The site on this target, a DUF4189 domain-containing protein from Hyphomicrobiales, mixes two kinds of chemistry. Its strands present aromatic and sulfur-containing side chains alongside glycines, while an adjoining loop carries serine hydroxyls. A binder has to cover the greasy parts without leaving buried polar groups short of hydrogen bonds. All structures and binding effects described here were computed, and none was measured.

Target sequence: MRHLAVALPLLWLADATAPAVKPRILAGPEIIAAFEGKTVAGAYADGLAVKETYAVGGAITYWDPRGEDTGNWSVMNNLFCTFYSSMAGGCFRVVQVSANCFDYYAMTTSPEEALNPTGKSAYTARASVQGMASTCPDELQA

Starting minibinder: MIQIQEAKLNEEGNLEITYSVLDEETGIAYPIRSTYDEETGELLEAKKLGDFDEEFAEELGKKVAKEVYEEGKEKFEEQ

Predicted structure:
Amino acid sequence: MRHLAVALPLLWLADATAPAVKPRILAGPEIIAAFEGKTVAGAYADGLAVKETYAVGGAITYWDPRGEDTGNWSVMNNLFCTFYSSMAGGCFRVVQVSANCFDYYAMTTSPEEALNPTGKSAYTARASVQGMASTCPDELQA
Amino acid sequence: MIQIQEAKLNEEGNLEITYSVLDEETGIAYPIRSTYDEETGELLEAKKLGDFDEEFAEELGKKVAKEVYEEGKEKFEEQ
Repeated sequence: MRHLAVALPLLWLADATAPAVKPRILAGPEIIAAFEGKTVAGAYADGLAVKETYAVGGAITYWDPRGEDTGNWSVMNNLFCTFYSSMAGGCFRVVQVSANCFDYYAMTTSPEEALNPTGKSAYTARASVQGMASTCPDELQA
Repeated sequence: MIQIQEAKLNEEGNLEITYSVLDEETGIAYPIRSTYDEETGELLEAKKLGDFDEEFAEELGKKVAKEVYEEGKEKFEEQ
């Protein structure tokens, strides 16, 4: 028959994914390596879009649909801390969930819960670093 | 823990300090602006910056007033 095309299995699409990255909590130096000098874009757990630039030297430029803010970031005790001029910030445990996807958990979230969340949106925010394709699960599926 | 963001004289000549206070039990960093008599260090006002309880911000500003004044005045004098 003249139209016998071998369909490529979905396994080839799985081969195009980034190497498997088990979720892991970033230590302070790893947070710096991932975020310093970078812009991240993503969303809060409720879906509100957010974008932040973490300048070398500690400045933050923050954006969401309601407006912009500025502030400072620092890494303390393996936590990523943000301080804003006009809204509450905090310290966060950062979990790398895939090659370019990071979940921010409030510091009061245990390491066990951050690695094995009981709900789909237990994080405060989920973001990826701009300049690379996002590998966040919610952006890979339709 | 506190993070001083800005220290300047306001139009009335009082020392105005913008800072954040990390509540380690909740992990929340609260931005506050406190105004001091620049000469005496007396706390004149502490007001919230952002959407959280105003009375809480005032109480927190009073609790950290001495540390904020000392650090903020040092930052102001460096400029």

In the starting model, binder M1, Q3 and S20, from the first two strands, gathered around target F83, with M1 also reaching target M76. Binder L22 lay against target C91. On the binder's third strand, G27 and A29 made backbone hydrogen bonds to target C91 and G89. A29 also rested on target F83, and P31 met target M87.

## Mutant 1: Q5H + F56L

Q5H + F56L was computed to be favorable and became the current lead. Binder Q5 had only grazed the target, whereas histidine settled against target F83, Y84 and S85 and hydrogen-bonded to the Y84 backbone. Binder S20 bonded to that backbone too, and P31 gained contact with target S85 and S86. A flat, polar ring plausibly suits this boundary between aromatic and polar surface. Position 56, in the helix, stayed off the interface, although its contribution was not separated.

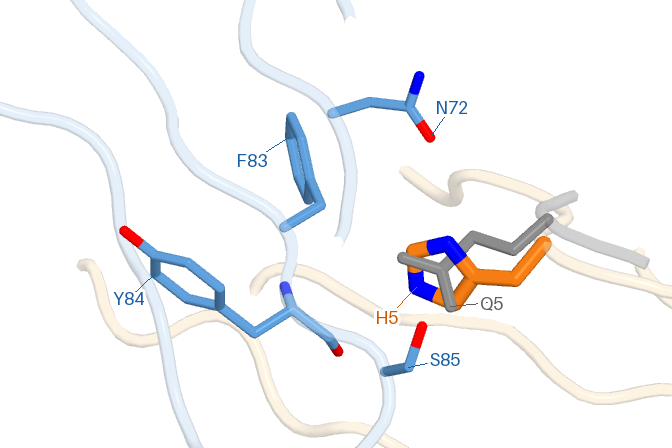
Q5H beside target N72, F83, Y84 and S85, with the old side chain gray, the new one orange and target residues blue. In every panel, a dashed line is a polar contact in that particular model; a bond that most other predictions lack is treated as absent in the text.

## Mutant 2: H5F + A29G

The calculation strongly disfavored H5F + A29G. No reliable bound arrangement emerged, so only the old contacts offer clues. Phenylalanine cannot make histidine's side-chain hydrogen bond, and glycine removes the methyl group that rested on target F83. Either loss could have mattered.

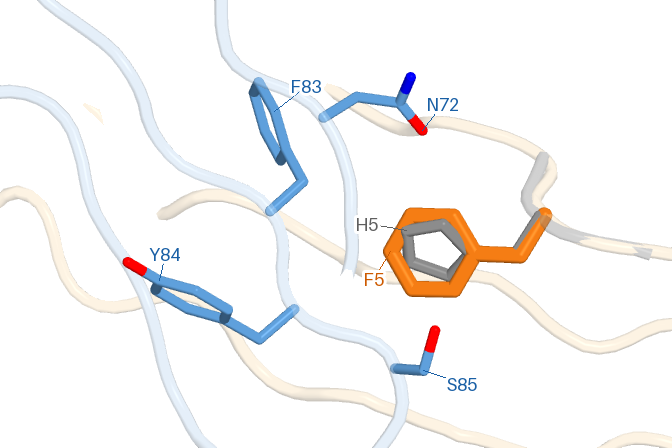
H5F laid onto the earlier pose, near target F83, Y84 and S85.

## Mutant 3: I28Y + A29D + P31F + L49Y

I28Y + A29D + P31F + L49Y was expected to be a much weaker binder, and the model could not place it with confidence. Aspartate put a charge where binder A29 had met target F83, while three aromatic rings arrived near the target's S85 to G90 stretch. Charge burial and crowding are both possible explanations.

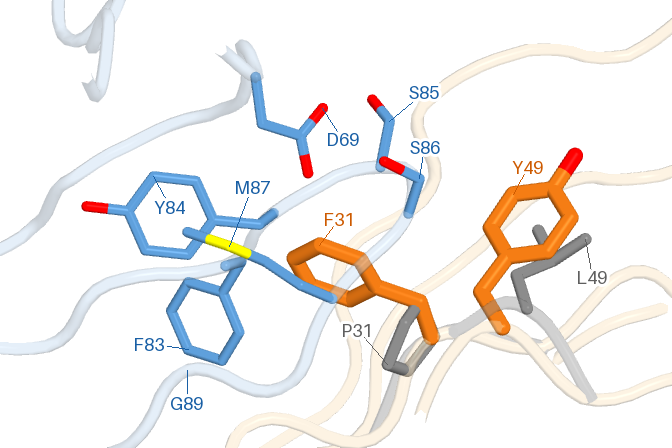
L49Y and P31F laid onto the earlier pose, near target F83, S85, S86 and M87.

## Mutant 4: M1K + E24D

By the model, M1K + E24D was far less likely to bind. Its position on the target became uncertain. Binder M1 had covered target M76 and F83, a nonpolar patch that probably suits a charged lysine poorly. E24 had only brushed target M107, though its shortening cannot be ruled out as a cause.

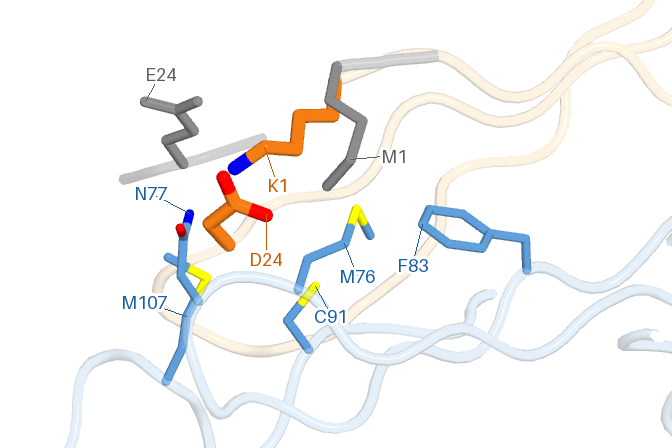
M1K and E24D laid onto the earlier pose, near target M76, F83 and M107.

## Mutant 5: M1F + Q3F + T35I + F76Y

M1F + Q3F + T35I + F76Y was predicted to be helpful, and all four substitutions entered the current lead. The contact partners did not change: binder F1 met target M76 and F83, and F3 met target N72 and F83. The broad rings may have covered that surface more fully. Binder positions 35 and 76 made no lasting contact, and the gain belongs to the set as a whole.

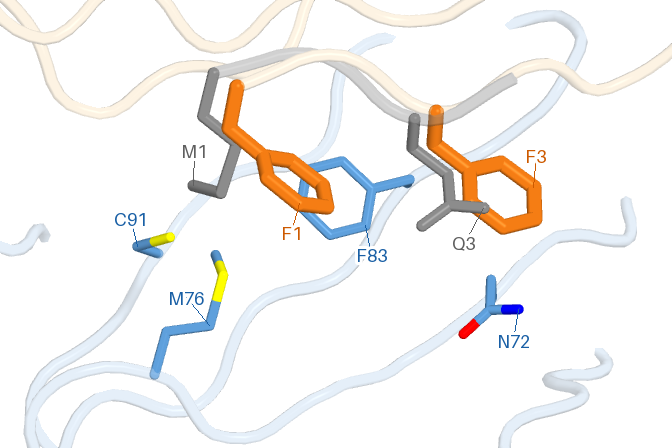
M1F and Q3F with target N72, M76, F83 and C91.

## Mutant 6: T18N + P31D

T18N + P31D was computed to be highly unfavorable, leaving no trustworthy complex to inspect. Binder T18 had been marginal, but P31 had nestled against target S85, S86 and M87. Exchanging its compact nonpolar ring for a carboxylate seems the likelier problem, since that changes both fit and backbone restraint.

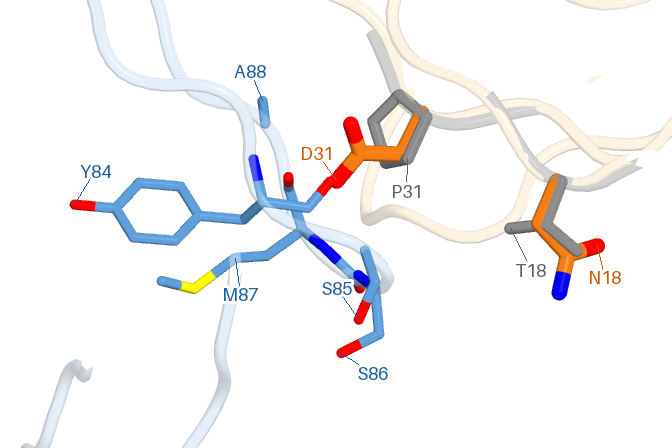
P31D and T18N laid onto the earlier pose, beside target Y84 through A88.

## Mutant 7: L22V + T26A

The model rated L22V + T26A much less likely to bind. It also failed to settle on a binding mode. Binder L22 had reached target C91, which the shorter valine might not manage. T26 only skimmed target T108, but losing its hydroxyl could have unsettled the binder's own loop.

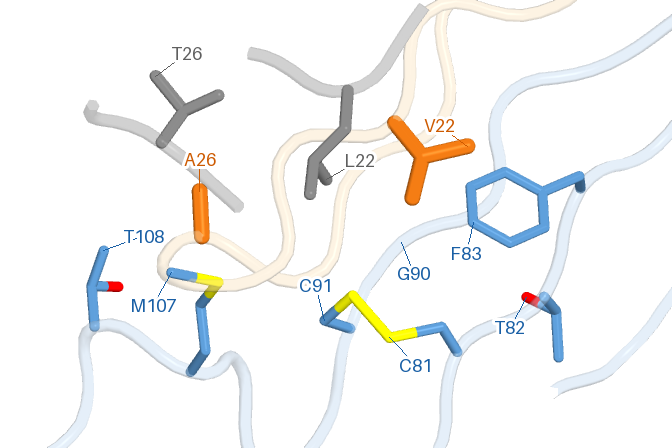
L22V and T26A laid onto the earlier pose, near target F83, C91, M107 and T108.

## Mutant 8: F1D + A29M

F1D + A29M was heavily disfavored by the calculation. Aspartate at binder position 1 lost target F83 and hardly reached M76, consistent with that patch preferring nonpolar cover. Methionine at 29 kept the backbone bond and added contact with target G90, while binder L22 picked up target M107. These additions did not compensate, and methionine's bulk may itself have been a burden.

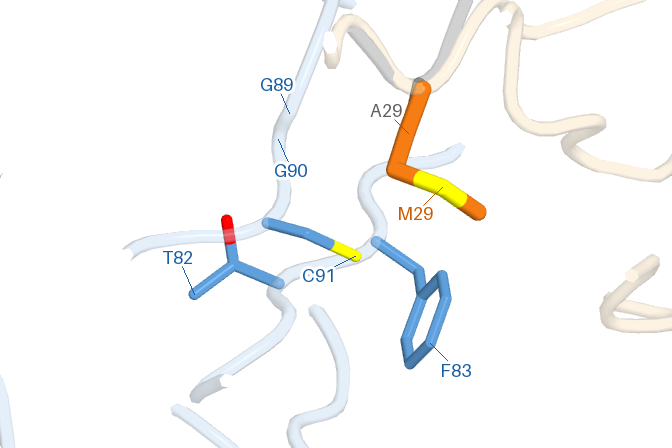
A29M against target F83, G89, G90 and C91.

## Mutant 9: F1M + H5K + N14K + L56V

F1M + H5K + N14K + L56V was expected to be a weaker binder. Binder K5 hydrogen-bonded to target S85 but gave up histidine's packing and its bond to the Y84 backbone. The bond from binder S20 vanished too, suggesting that the two work together. Methionine at position 1 kept the same partners, L22 gained target M107, and positions 14 and 56 remained off the interface.

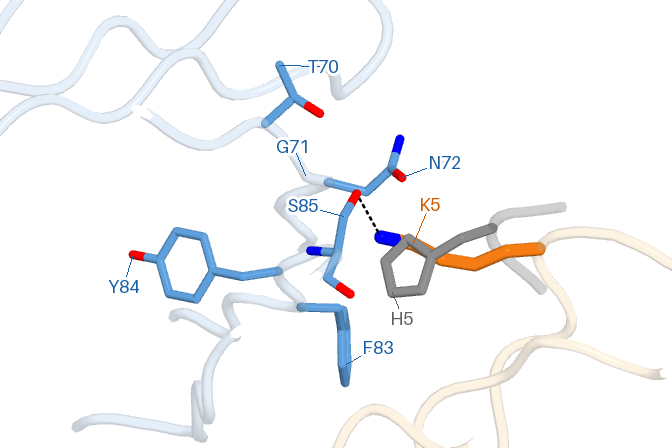
H5K near target N72, F83, Y84 and S85.

## Mutant 10: F1Y + G27W + I28Q + A29M

F1Y + G27W + I28Q + A29M was predicted to be very harmful. Binder W27 spread over target N77, L79, C91 and M107, and both third-strand backbone bonds survived. However, binder S20 lost its contact with target F83, L22 with C91, and P31 with S86. The larger side chains at 27 and 29 may have propped the surfaces apart. Binder Y1 kept its partners, and Q28 stayed peripheral.

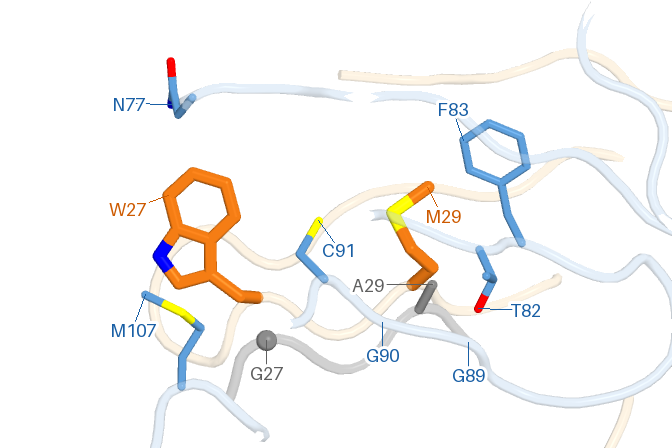
A29M and G27W with target N77, F83, G89, C91 and M107.

## Mutant 11: P31F + L49W

For P31F + L49W, the computed effect was strongly unfavorable. No dependable placement was found. Both binder positions faced target S85, S86 and M87, P31 closely and L49 loosely, and two large rings may have been more than this loop could accommodate.

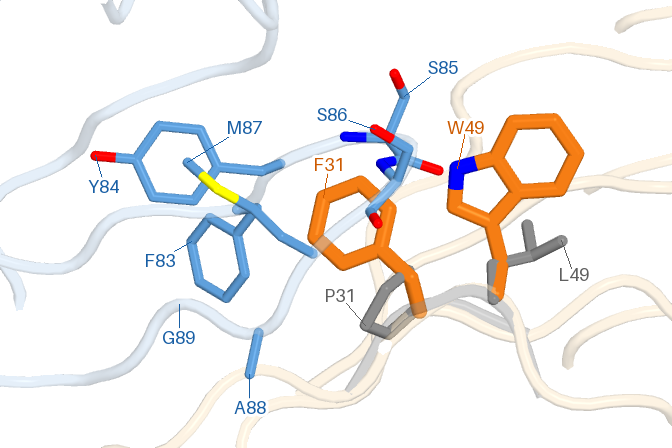
P31F and L49W laid onto the earlier pose, beside target F83 through G89.

## Mutant 12: A29L + L49P

A29L + L49P came out far less likely to bind in the model. Like methionine, leucine at binder position 29 kept the backbone bond and reached target G90, but binder S20 came away from target F83. This again suggested little room between the paired strands. Proline at 49 lost a faint contact with target M87 and may also have distorted the binder's loop.

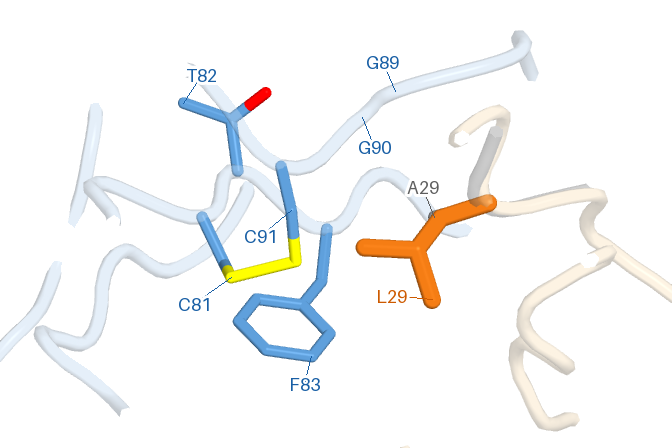
A29L against target F83, G89, G90 and C91.

## Mutant 13: E12D + T18R

The calculation favored E12D + T18R, and the pair was carried into the current lead. The contacts do not explain why. Binder position 12 sat in a loop off the interface, and R18 only grazed target S85, as threonine had.

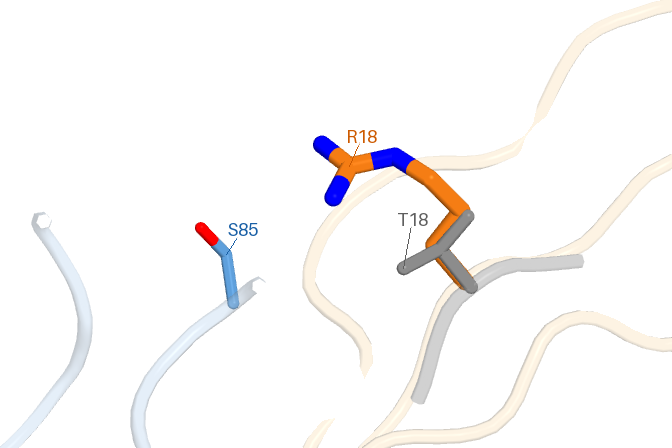
T18R near target S85.

## Mutant 14: N14K + G50S

N14K + G50S was predicted to be harmless, with no clear benefit, so the current lead stood. Binder S50 rested against target M87 and R18 bonded to the target S85 backbone, while P31 lost contact with S85. These changes may have offset each other. Binder K14 did not engage the target.

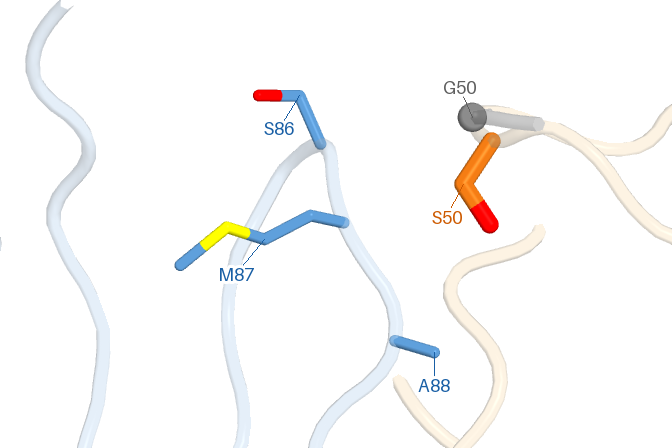
G50S beside target S86, M87 and A88.

## Mutant 15: H5L + R18S

H5L + R18S was expected to bind more weakly than the current lead. Leucine at binder position 5 made only glancing contact and could not hydrogen-bond through its side chain. As with lysine, binder S20 also lost its bond to target Y84, strengthening the case for histidine. Serine at 18 fell out of reach of target S85 and may have shared the blame.

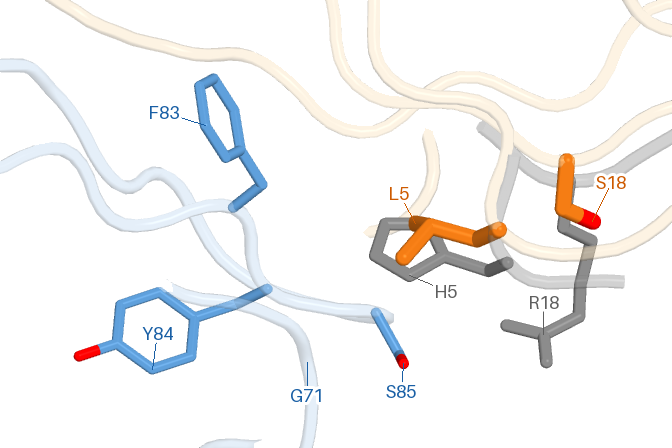
H5L and R18S near target F83, Y84 and S85.

## Mutant 16: R33K + E38P

R33K + E38P was computed to be essentially neutral and was not kept. Neither binder position, one on the third strand and one in a loop, held any persistent contact with the target before or after.

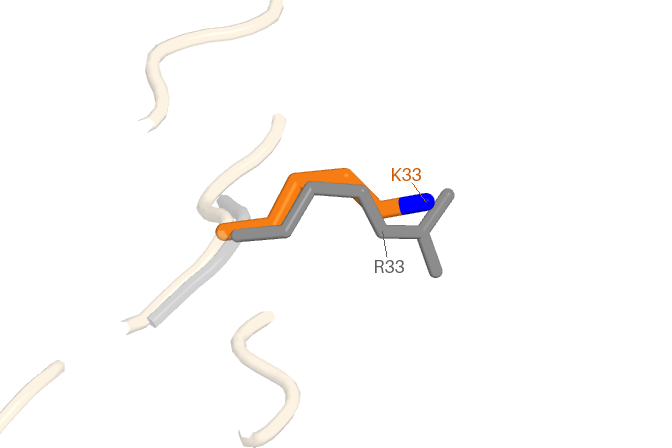
R33K, with no target residue close enough to be drawn.

## Mutant 17: F1Y + L49Q

By the model, F1Y + L49Q was about as likely to bind as the current lead, which stayed in place. Tyrosine at binder position 1 covered target M76 and F83 as phenylalanine had, suggesting that an added hydroxyl is tolerated. Binder Q49 gained a backbone-to-backbone hydrogen bond with target M87, without an overall advantage.

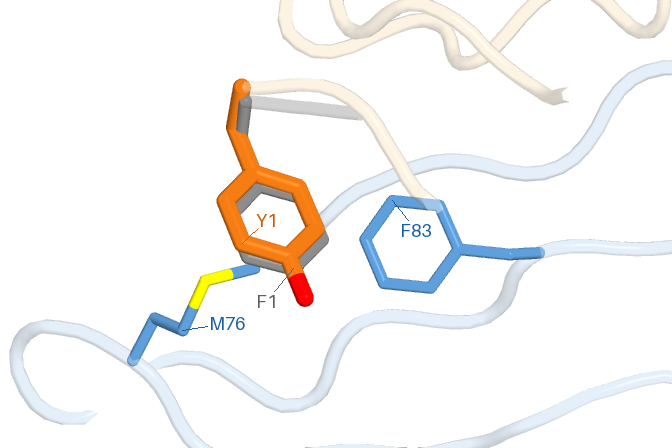
F1Y against target M76 and F83.

## Mutant 18: A29Q + P31V

A29Q + P31V was predicted to do considerable harm, and its bound geometry was unresolved. Glutamine brought a long polar side chain to alanine's place beside target F83 and G89. Valine stayed nonpolar but lacked the ring that binder P31 had set against the target loop. Poor fit at either position could account for the result.

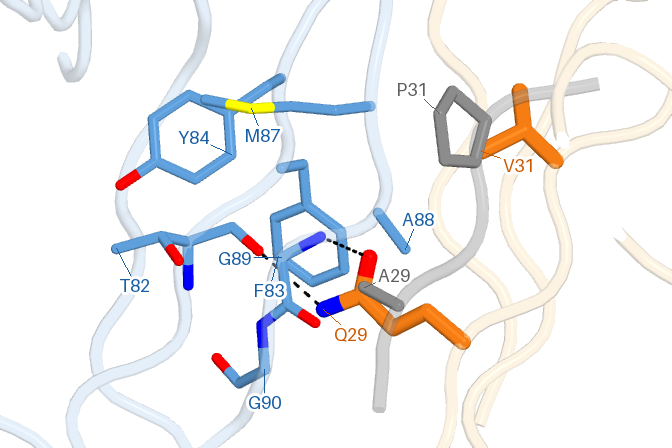
A29Q and P31V laid onto the earlier pose, near target F83, M87, G89 and G90.

## Mutant 19: F3P + I28Y + A29G + P31Y

The calculation found F3P + I28Y + A29G + P31Y highly unfavorable. The binder shifted, with Y31 hydrogen-bonding to target N72 and lying against F83, Y84 and S85. Binder P3 lost target N72, G29 kept only its backbone bond, and Y28 remained marginal. Binder F1 left target F83, and both H5 and S20 lost their bonds to target Y84. New contacts, including binder D51 with target M87, apparently could not replace the original network.

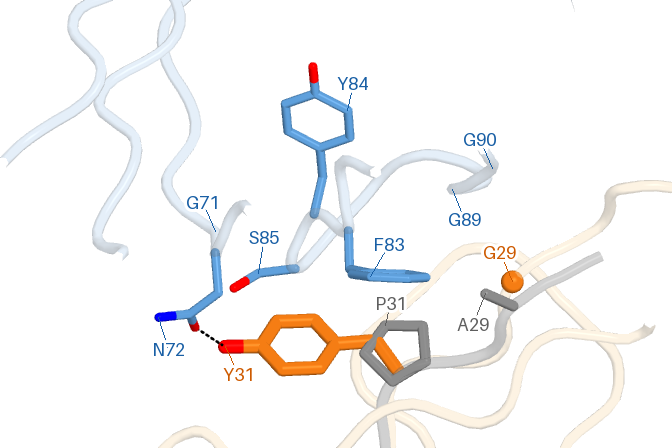
P31Y and A29G near target N72, F83, Y84 and G89, with the old binder laid onto the new pose.

## What this target asks of a binder

The best design was mutant 13, which carried M1F + Q3F + Q5H + E12D + T18R + T35I + F56L + F76Y. It had a confidently modelled interface and was expected to be a much stronger binder than the starting design.

Final sequence: FIFIHEAKLNEDGNLEIRYSVLDEETGIAYPIRSIYDEETGELLEAKKLGDFDEELAEELGKKVAKEVYEEGKEKYEEQ

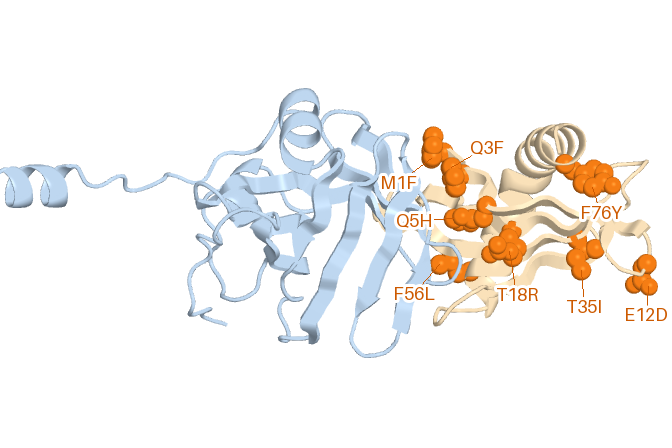
The final complex, with the target pale blue, the binder pale orange and side chains that differ from the start as orange spheres.

Substitutions always came in groups, so preferences at single positions are inferences. The predictions favored nonpolar cover for target M76 and F83, with phenylalanine at binder positions 1 and 3. Tyrosine appeared acceptable at position 1, whereas mutants with a charge there fared badly. At binder position 5 they favored histidine, which combined ring packing with a hydrogen bond to the target Y84 backbone, supported by binder S20.

Along the binder's third strand, the predictions favored compact residues: G27 and A29 pairing with the backbone of target C91 and G89, and P31 fitting against the S85 to M87 loop. Binder L22 completed the contact with target C91. Every mutant that replaced one of these four was strongly disfavored, even when it gained contacts. The modelled interface argued for keeping that close fit, avoiding bulk or charge at binder positions 29 and 31, and placing aromatic rings on the first strand, around target F83.